# Shaping a nanobody against an archaeal UPF0235 protein

The nanobody covers a target surface made of an exposed strand, neighboring helices and loops bearing aromatic and charged side chains. The target is the archaeal UPF0235 protein EYG36_05570.

Target sequence: MPPDWLREADGASILDIYVQASANKTEIIGIEPWRERLKISVTARPRGGEANREVLQALAEWTGARASELSIVSGHSSRRKSVRIERIGPSRINALLED

Starting nanobody: EVQLVESGGGVVQPGGSLRLSCAASGFTLGDNDMYWYRQAAGIERELIASIDYDGETFYVKSVKGRFTISRDNSENTMYLQMNSLRAEDTGLYYCAKPRPLYSASGGPNSSRGPYWGQGTLVTVSS

Folding the sequences together gives this model.
């Protein structure tokens, strides 16, 4: 079944994520079915935009996208966010989830 | 090395209670997300509860209100308090530590799923 957290829009992917700030390490942890979101931990504190920047950086490194191709499209002040990644379709994101 | 040891399983009557323990070694339990899974005979393991490293908990619908996950960081141990037990709660109960898809220090992980314990058997029968 297609995951609820991952959508296509105009050749881009939209990812629904859940962010925990002030962690000991920056990780893309995995899908949480009960939240239907990709969980990401970051070391930055939750204020000042630093957590958002660190999230986008981790996603860029994980996907191979340029930082300029990622943006938060909802939830800038929320643990529940949506991120748009230009020029990367969901099939490429799904390939990263597979071993 | 990461090790997880579950204990506290046993035989109880419907409506009874049990408290399961998950003793962790090789990592700091309180710095990690932790999970409880269960496995009934002939079925794949299913996630039933989680606790995030900042203490937030989550429960699947079938156990919410009856089960409570907790931890004691000074003992590096996680617990599952199971109340109002039903026959359908019978199974092997596992604690689990997730393995991330990507780490900034180590890059993508292509390794297997979570670290598991050996399981502890819970039987609910009259």
């Amino acid at each position: 079944m297609p995951p609820d957290w991952l959508r296509e829009a105009d050749g881009a992917s939209i990812l629904d994520i859940y962010v925990q700030a002030s962690a000991n390490k920056t990780e893309i942890i995995g899908i949480e079915p009960w939240r239907e979101r990709l969980k990401i931990s970051v070391t930055a504190r939750p204020r000042g935009g630093e957590a958002n920047r660190e999230v986008l950086q981790a996603l860029a490194e994980w996907t191979g996208a340029r930082a300029s191709e990622l943006s938060i499209v909802s939830g800038h002040s929320s643990r529940r966010k949506s991120v748009r990644i230009e020029r990367i379709g969901p099939s490429r994101i799904n390939a990263l989830l597979e071993d | 090395e990461v090790q997880l040891v579950e204990s506290g399983g046993g035989v109880v009557q419907p409506g009874g209670s049990l408290r399961l323990s998950c003793a962790a070694s090789g990592f700091t339990l309180g710095d990690n997300d932790m999970y409880w899974y269960r496995q009934a005979a002939g079925i794949e393991r299913e996630l039933i509860a989680s606790i995030d490293y900042d203490g937030e908990t989550f429960y699947v619908k079938s156990v919410k209100g009856r089960f409570t996950i907790s931890r004691d960081n000074s003992e590096n141990t996680m617990y599952l308090q199971m109340n109002s037990l039903r026959a359908e709660d019978t199974g092997l109960y596992y604690c689990a530590k997730p393995r991330p898809l990507y780490s900034a220090s180590g890059g993508p992980n292509s390794s297997r799923g979570p670290y598991w314990g050996q399981g502890t058997l819970v039987t609910v029968s009259s």

All structures and outcomes here are computed, and none rests on measurement. Numbering runs sequentially along each chain, without an antibody scheme. Each design is compared with the working design, initially the starting nanobody.

## A104I/P114F

In the binder's CDR3, A104 touches target T26 and pairs with its backbone, while P114 has no lasting contact. What do larger side chains do?

Prediction: The design is predicted to bind better and becomes the working design. I104 additionally reaches target helix residues A58 and E61, and F114 meets target P33. Either could help by burying more surface.

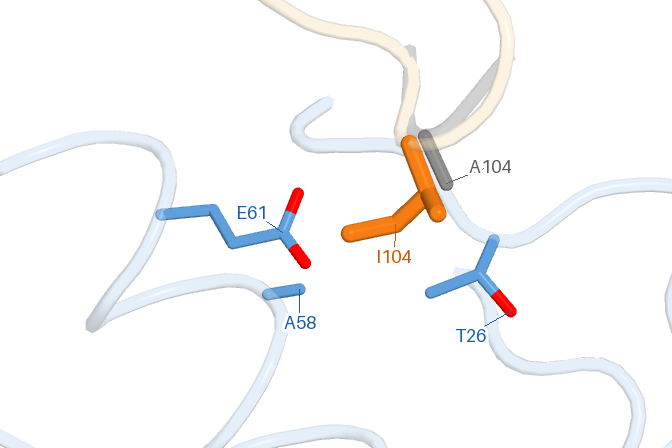
A104I beside target T26, A58 and E61, with the old side chain gray, the new orange and target residues blue. In every panel, a dashed line is a polar contact in that particular model; the text counts only contacts that most of the models share.

## F58Y

Binder F58 rests against target W34. Does adding a hydroxyl matter?

Prediction: The change is predicted to be harmless, but is not kept. Tyrosine preserves the W34 contact, and its hydroxyl apparently adds little.

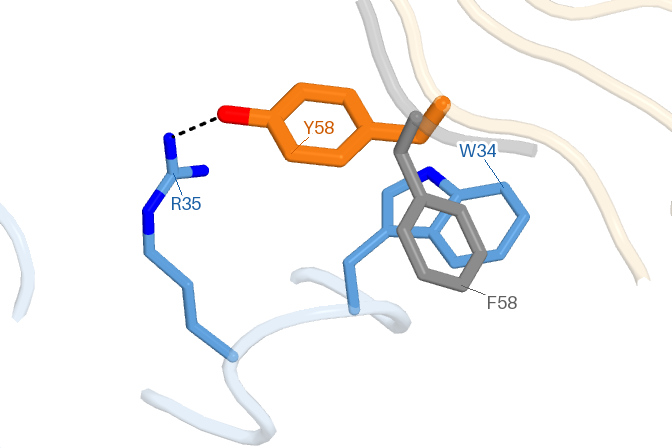
F58Y with target W34 and R35.

## S103G

What happens when binder S103, which lies against target E27, loses its side chain?

Prediction: A weaker binder is expected. Glycine only grazes target T26 and E27, and binder P100 and L101 lose contacts with target I29. Extra flexibility may loosen the loop.

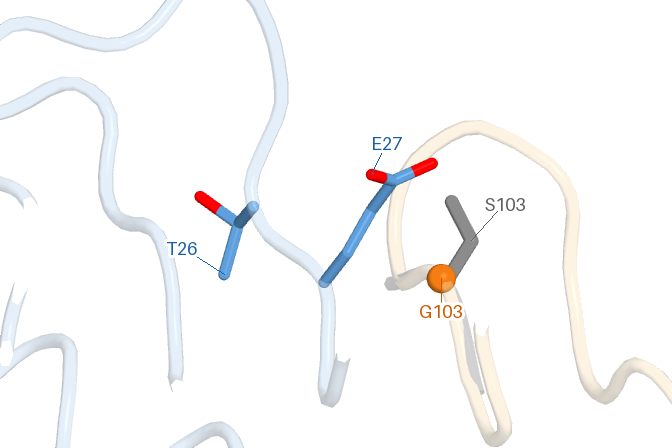
S103G with target T26 and E27.

## Y35F/N109K

Binder Y35 touches target P33, while binder N109 has no regular partner. What if one loses its hydroxyl and the other gains a charge?

Prediction: The calculation strongly disfavors the pair. F35 shifts to target W34, which loses its hydrogen bond to binder S50. K109 stays unengaged, so suspicion falls on position 35, though this design cannot separate them.

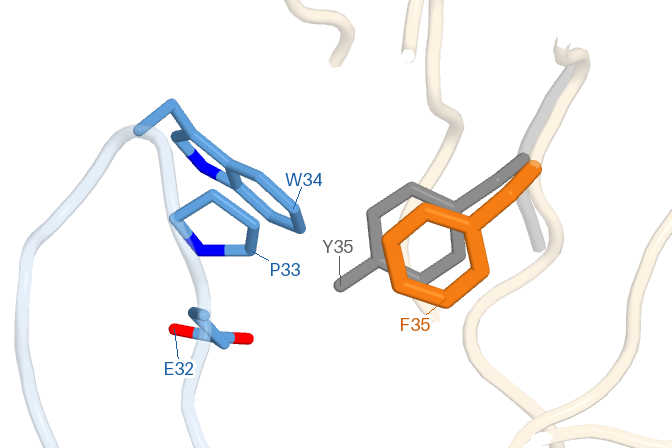
Y35F with target E32, P33 and W34.

## S50T/D52R/S103F

Binder S50 hydrogen-bonds to target W34, D52 pairs with target R35 near the like-charged E32, and S103 touches target E27. How does replacing all three fare?

Prediction: Binding is expected to stay about the same, and the working design stands. T50 and F103 lie against the same partners. R52 forms a salt bridge with target E32 but approaches target R80, so gains and losses may cancel.

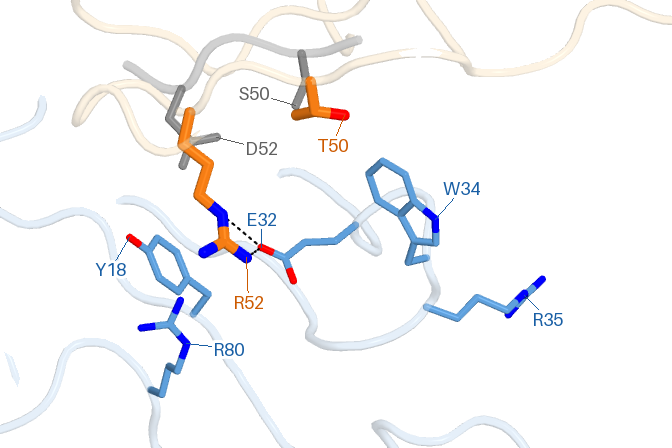
D52R and S50T with target Y18, E32, W34, R35 and R80.

## L101I/N109T

Binder L101 nestles against target I28, G30 and W62, with backbone bonds to I28 and I29. What does isoleucine do here, with threonine replacing the unengaged binder N109?

Prediction: The pair is predicted to be harmless and is not adopted. I101 retains target I28 and W62, suggesting that a similarly sized hydrophobic side chain suffices. T109 finds no partner.

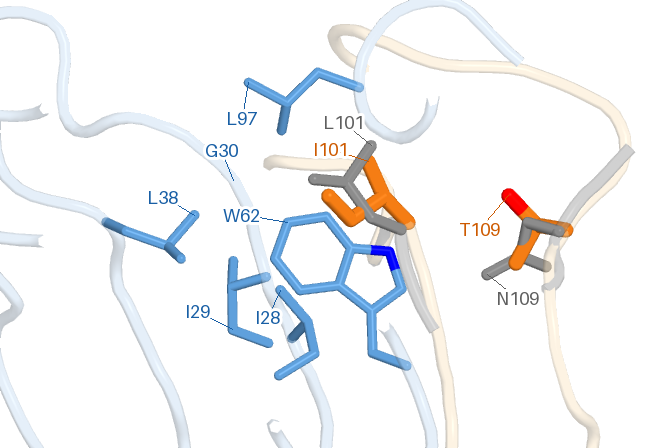
L101I and N109T, with target residues including I28, G30 and W62.

## L101T/I104S/F114Y

Binder L101, I104 and F114 cover target surface around I28, A58 and P33, respectively. What if all become more polar?

Prediction: The design is predicted to bind far worse. T101 gains hydrogen bonds to target W62 and L96, but S104 keeps only its backbone bond and Y114 leaves P33. Lost nonpolar packing probably outweighs the new bonds.

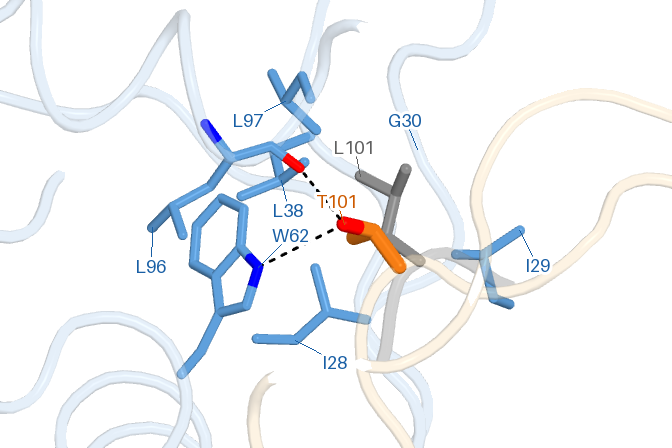
L101T with target residues including I28, W62, L96 and L97.

## D31S/F58V

Binder D31 hydrogen-bonds to target Q20 and N24, and F58 leans on target W34. What follows from shrinking both?

Prediction: The calculation has no clear preference, so neither change is kept. S31 loses the N24 bond. Binder V58 still touches W34, joined by S50 and V60, which may compensate.

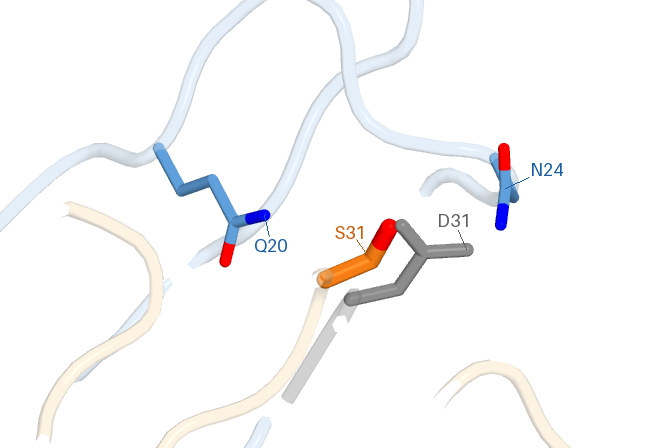
D31S with target Q20 and N24.

## L101Y/S103N

Binder L101 sits against target I28, G30 and W62, and S103 against target E27. How do tyrosine and asparagine compare?

Prediction: This is expected to be a much weaker binder. N103 gains a hydrogen bond to E27, but Y101 trades target W62 for L97 and loses its backbone bond to I29. The ring may displace the loop.

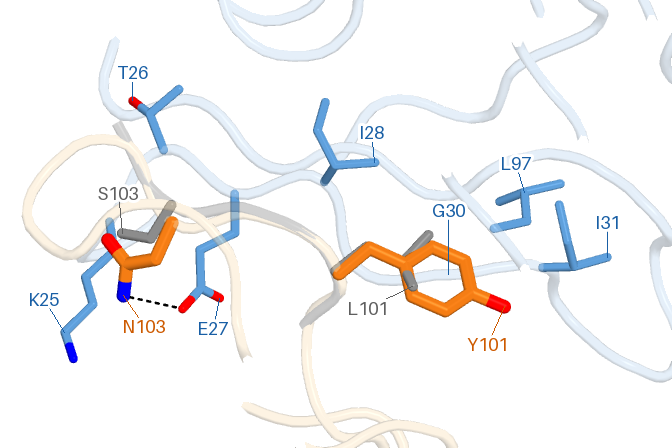
L101Y and S103N with target residues including E27, I28, G30 and L97.

## Y35F

What if binder Y35, next to target P33, loses its hydroxyl with nothing else changed?

Prediction: The change is predicted to be very harmful, even without N109K. F35 again moves to target W34, binder S50 loses its hydrogen bond there, and binder L47 leaves P33. The hydroxyl may organize this patch indirectly.

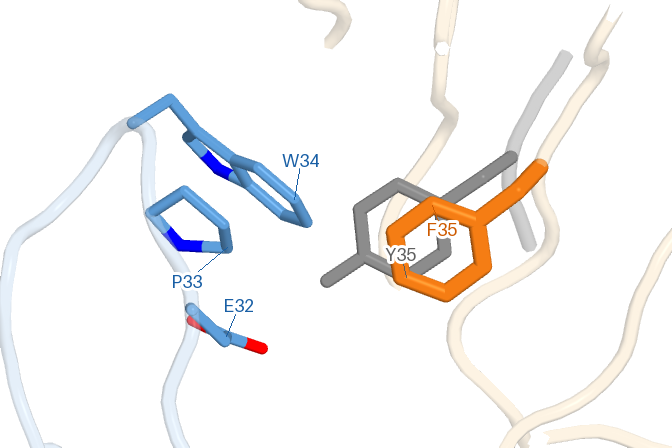
Y35F beside target E32, P33 and W34.

## Y35L/Y53S

Binder Y35 contacts target P33, and Y53 contacts target Q20. What does removing both rings do?

Prediction: The design is predicted to bind worse. L35 touches target P33 and W34, while S53 only brushes Q20 and K39. Losing either tyrosine could be responsible.

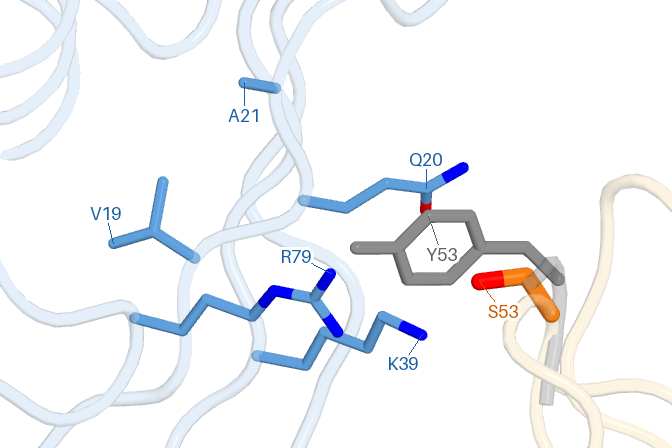
Y53S with target residues including Q20 and K39.

## L101F/I104Y

Binder L101 and I104 span the target's strand and helix, reaching W62 and A58, respectively. What if both turn aromatic?

Prediction: The pair is heavily disfavored by the calculation. F101 reaches target I31, L38 and L97 but loses W62 and the I29 backbone bond. Y104 stops packing against target T26 and A58. The rings may fit poorly here.

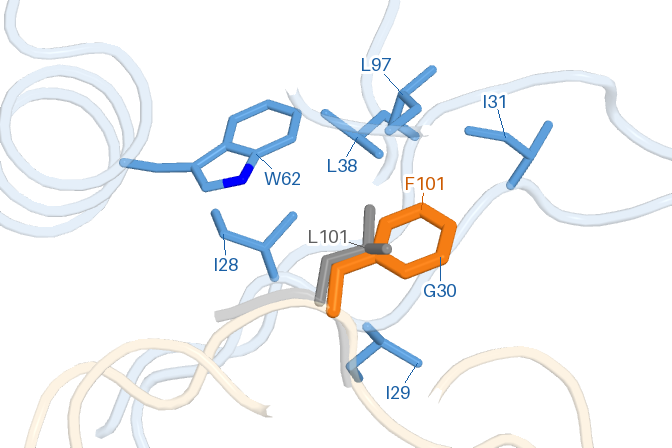
L101F with target residues including I28, I31, L38, W62 and L97.

## Y53H/S103L

Binder Y53 lies on target Q20, and S103 on target E27. How do histidine and leucine fare?

Prediction: Weaker binding is expected, although H53 adds a hydrogen bond to target K39 and L103 reaches target K25. The contacts do not explain this result.

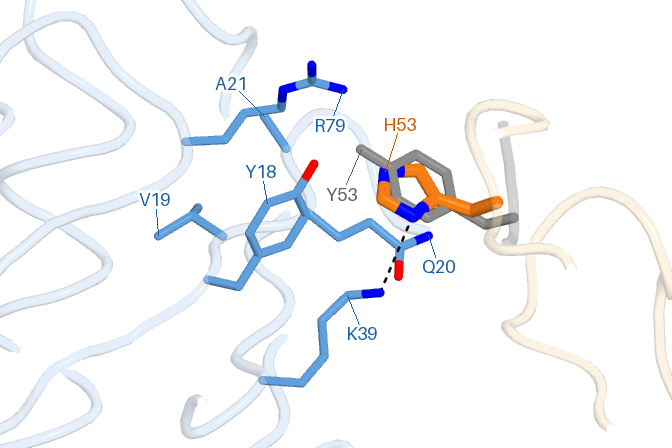
Y53H with target residues including Q20 and K39.

## S110P

Binder S110 just skims target D99. What does proline do here?

Prediction: The change is predicted to be helpful and joins the working design. P110 makes no lasting contact, so it may act by stiffening CDR3. Binder R112 gains a bond to the backbone of target L96, but that also appeared in designs that did not improve.

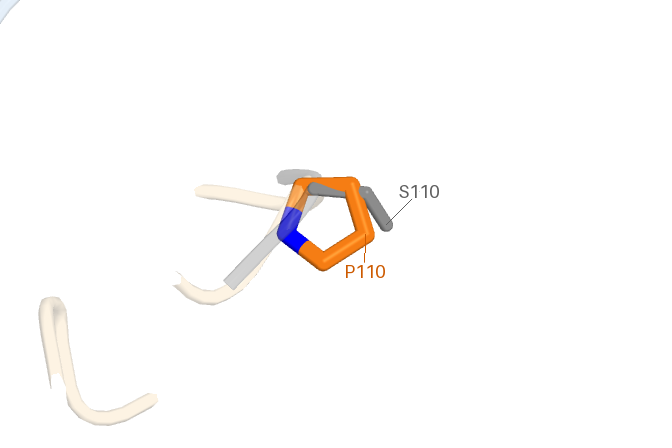
S110P, with no target residue near enough to draw.

## I104N

Binder I104 fits against target T26, A58 and E61. What about a polar side chain of similar size?

Prediction: A far weaker binder is expected. N104 retains T26 but loses both helix contacts, and the distant salt bridge from binder D52 to target R35 disappears. Nonpolar packing at 104 appears important.

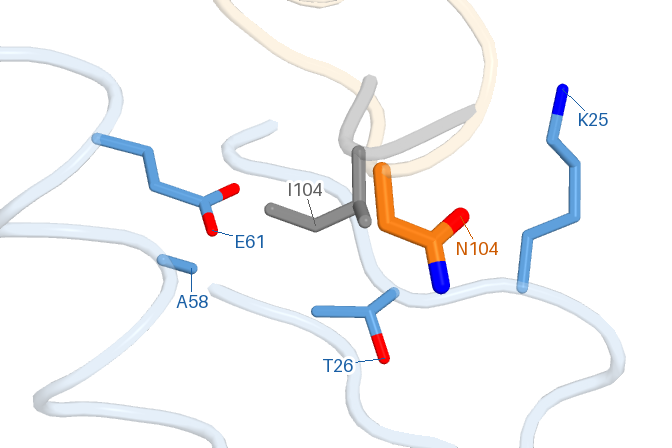
I104N with target K25, T26, A58 and E61.

## D31N/P98M/S105D

Binder D31 bonds to target Q20 and N24, P98 touches target I29, and S105 has no stable partner. What do these changes do together?

Prediction: The calculation favors the trio, which is carried forward. M98 covers target I29 and G30, N31 keeps only the Q20 bond, and D105 remains unengaged. Methionine's reach is a plausible cause, but no design isolates it.

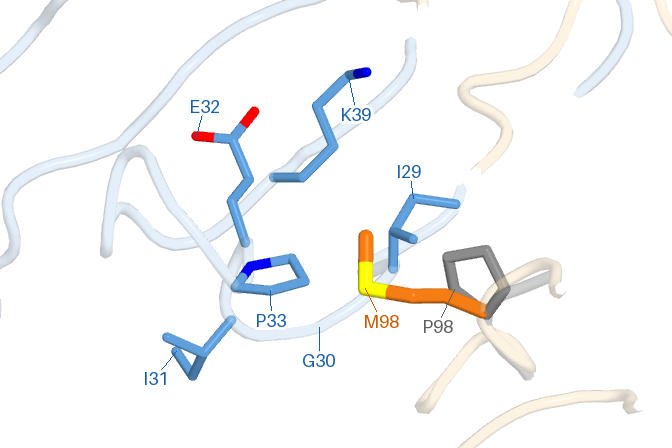
P98M with target residues including I29 and G30.

## What does this target want?

The best design carries D31N/P98M/A104I/S105D/S110P/P114F. It is predicted to bind far better than the start, with a confidently modelled interface.

Final nanobody: EVQLVESGGGVVQPGGSLRLSCAASGFTLGNNDMYWYRQAAGIERELIASIDYDGETFYVKSVKGRFTISRDNSENTMYLQMNSLRAEDTGLYYCAKMRPLYSIDGGPNPSRGFYWGQGTLVTVSS

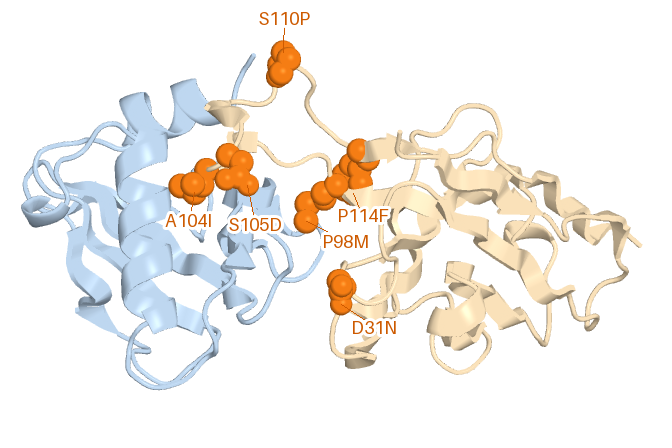
The final complex, with the target pale blue, the binder pale orange and changed side chains as orange spheres.

The predictions favor a CDR3 whose residues 101, 102 and 104 pair with the target backbone at T26, I28 and I29. They prefer leucine or isoleucine at 101 and isoleucine at 104, while Y102, never varied, lies against target E61 and W62. Proline is favored at 110, whereas M98 and F114 are supported only in combinations.

Around target P33 and W34, the predictions favor keeping binder Y35, with more latitude at 50 and 58. Binder D33, D52, D54 and E56 meet target K39, R35 and R79, although D52 appears replaceable.

The single changes to avoid, by these predictions, are Y35F, S103G and I104N. Combinations that replace Y53, or put threonine or an aromatic ring at 101, are also disfavored, even when they add hydrogen bonds.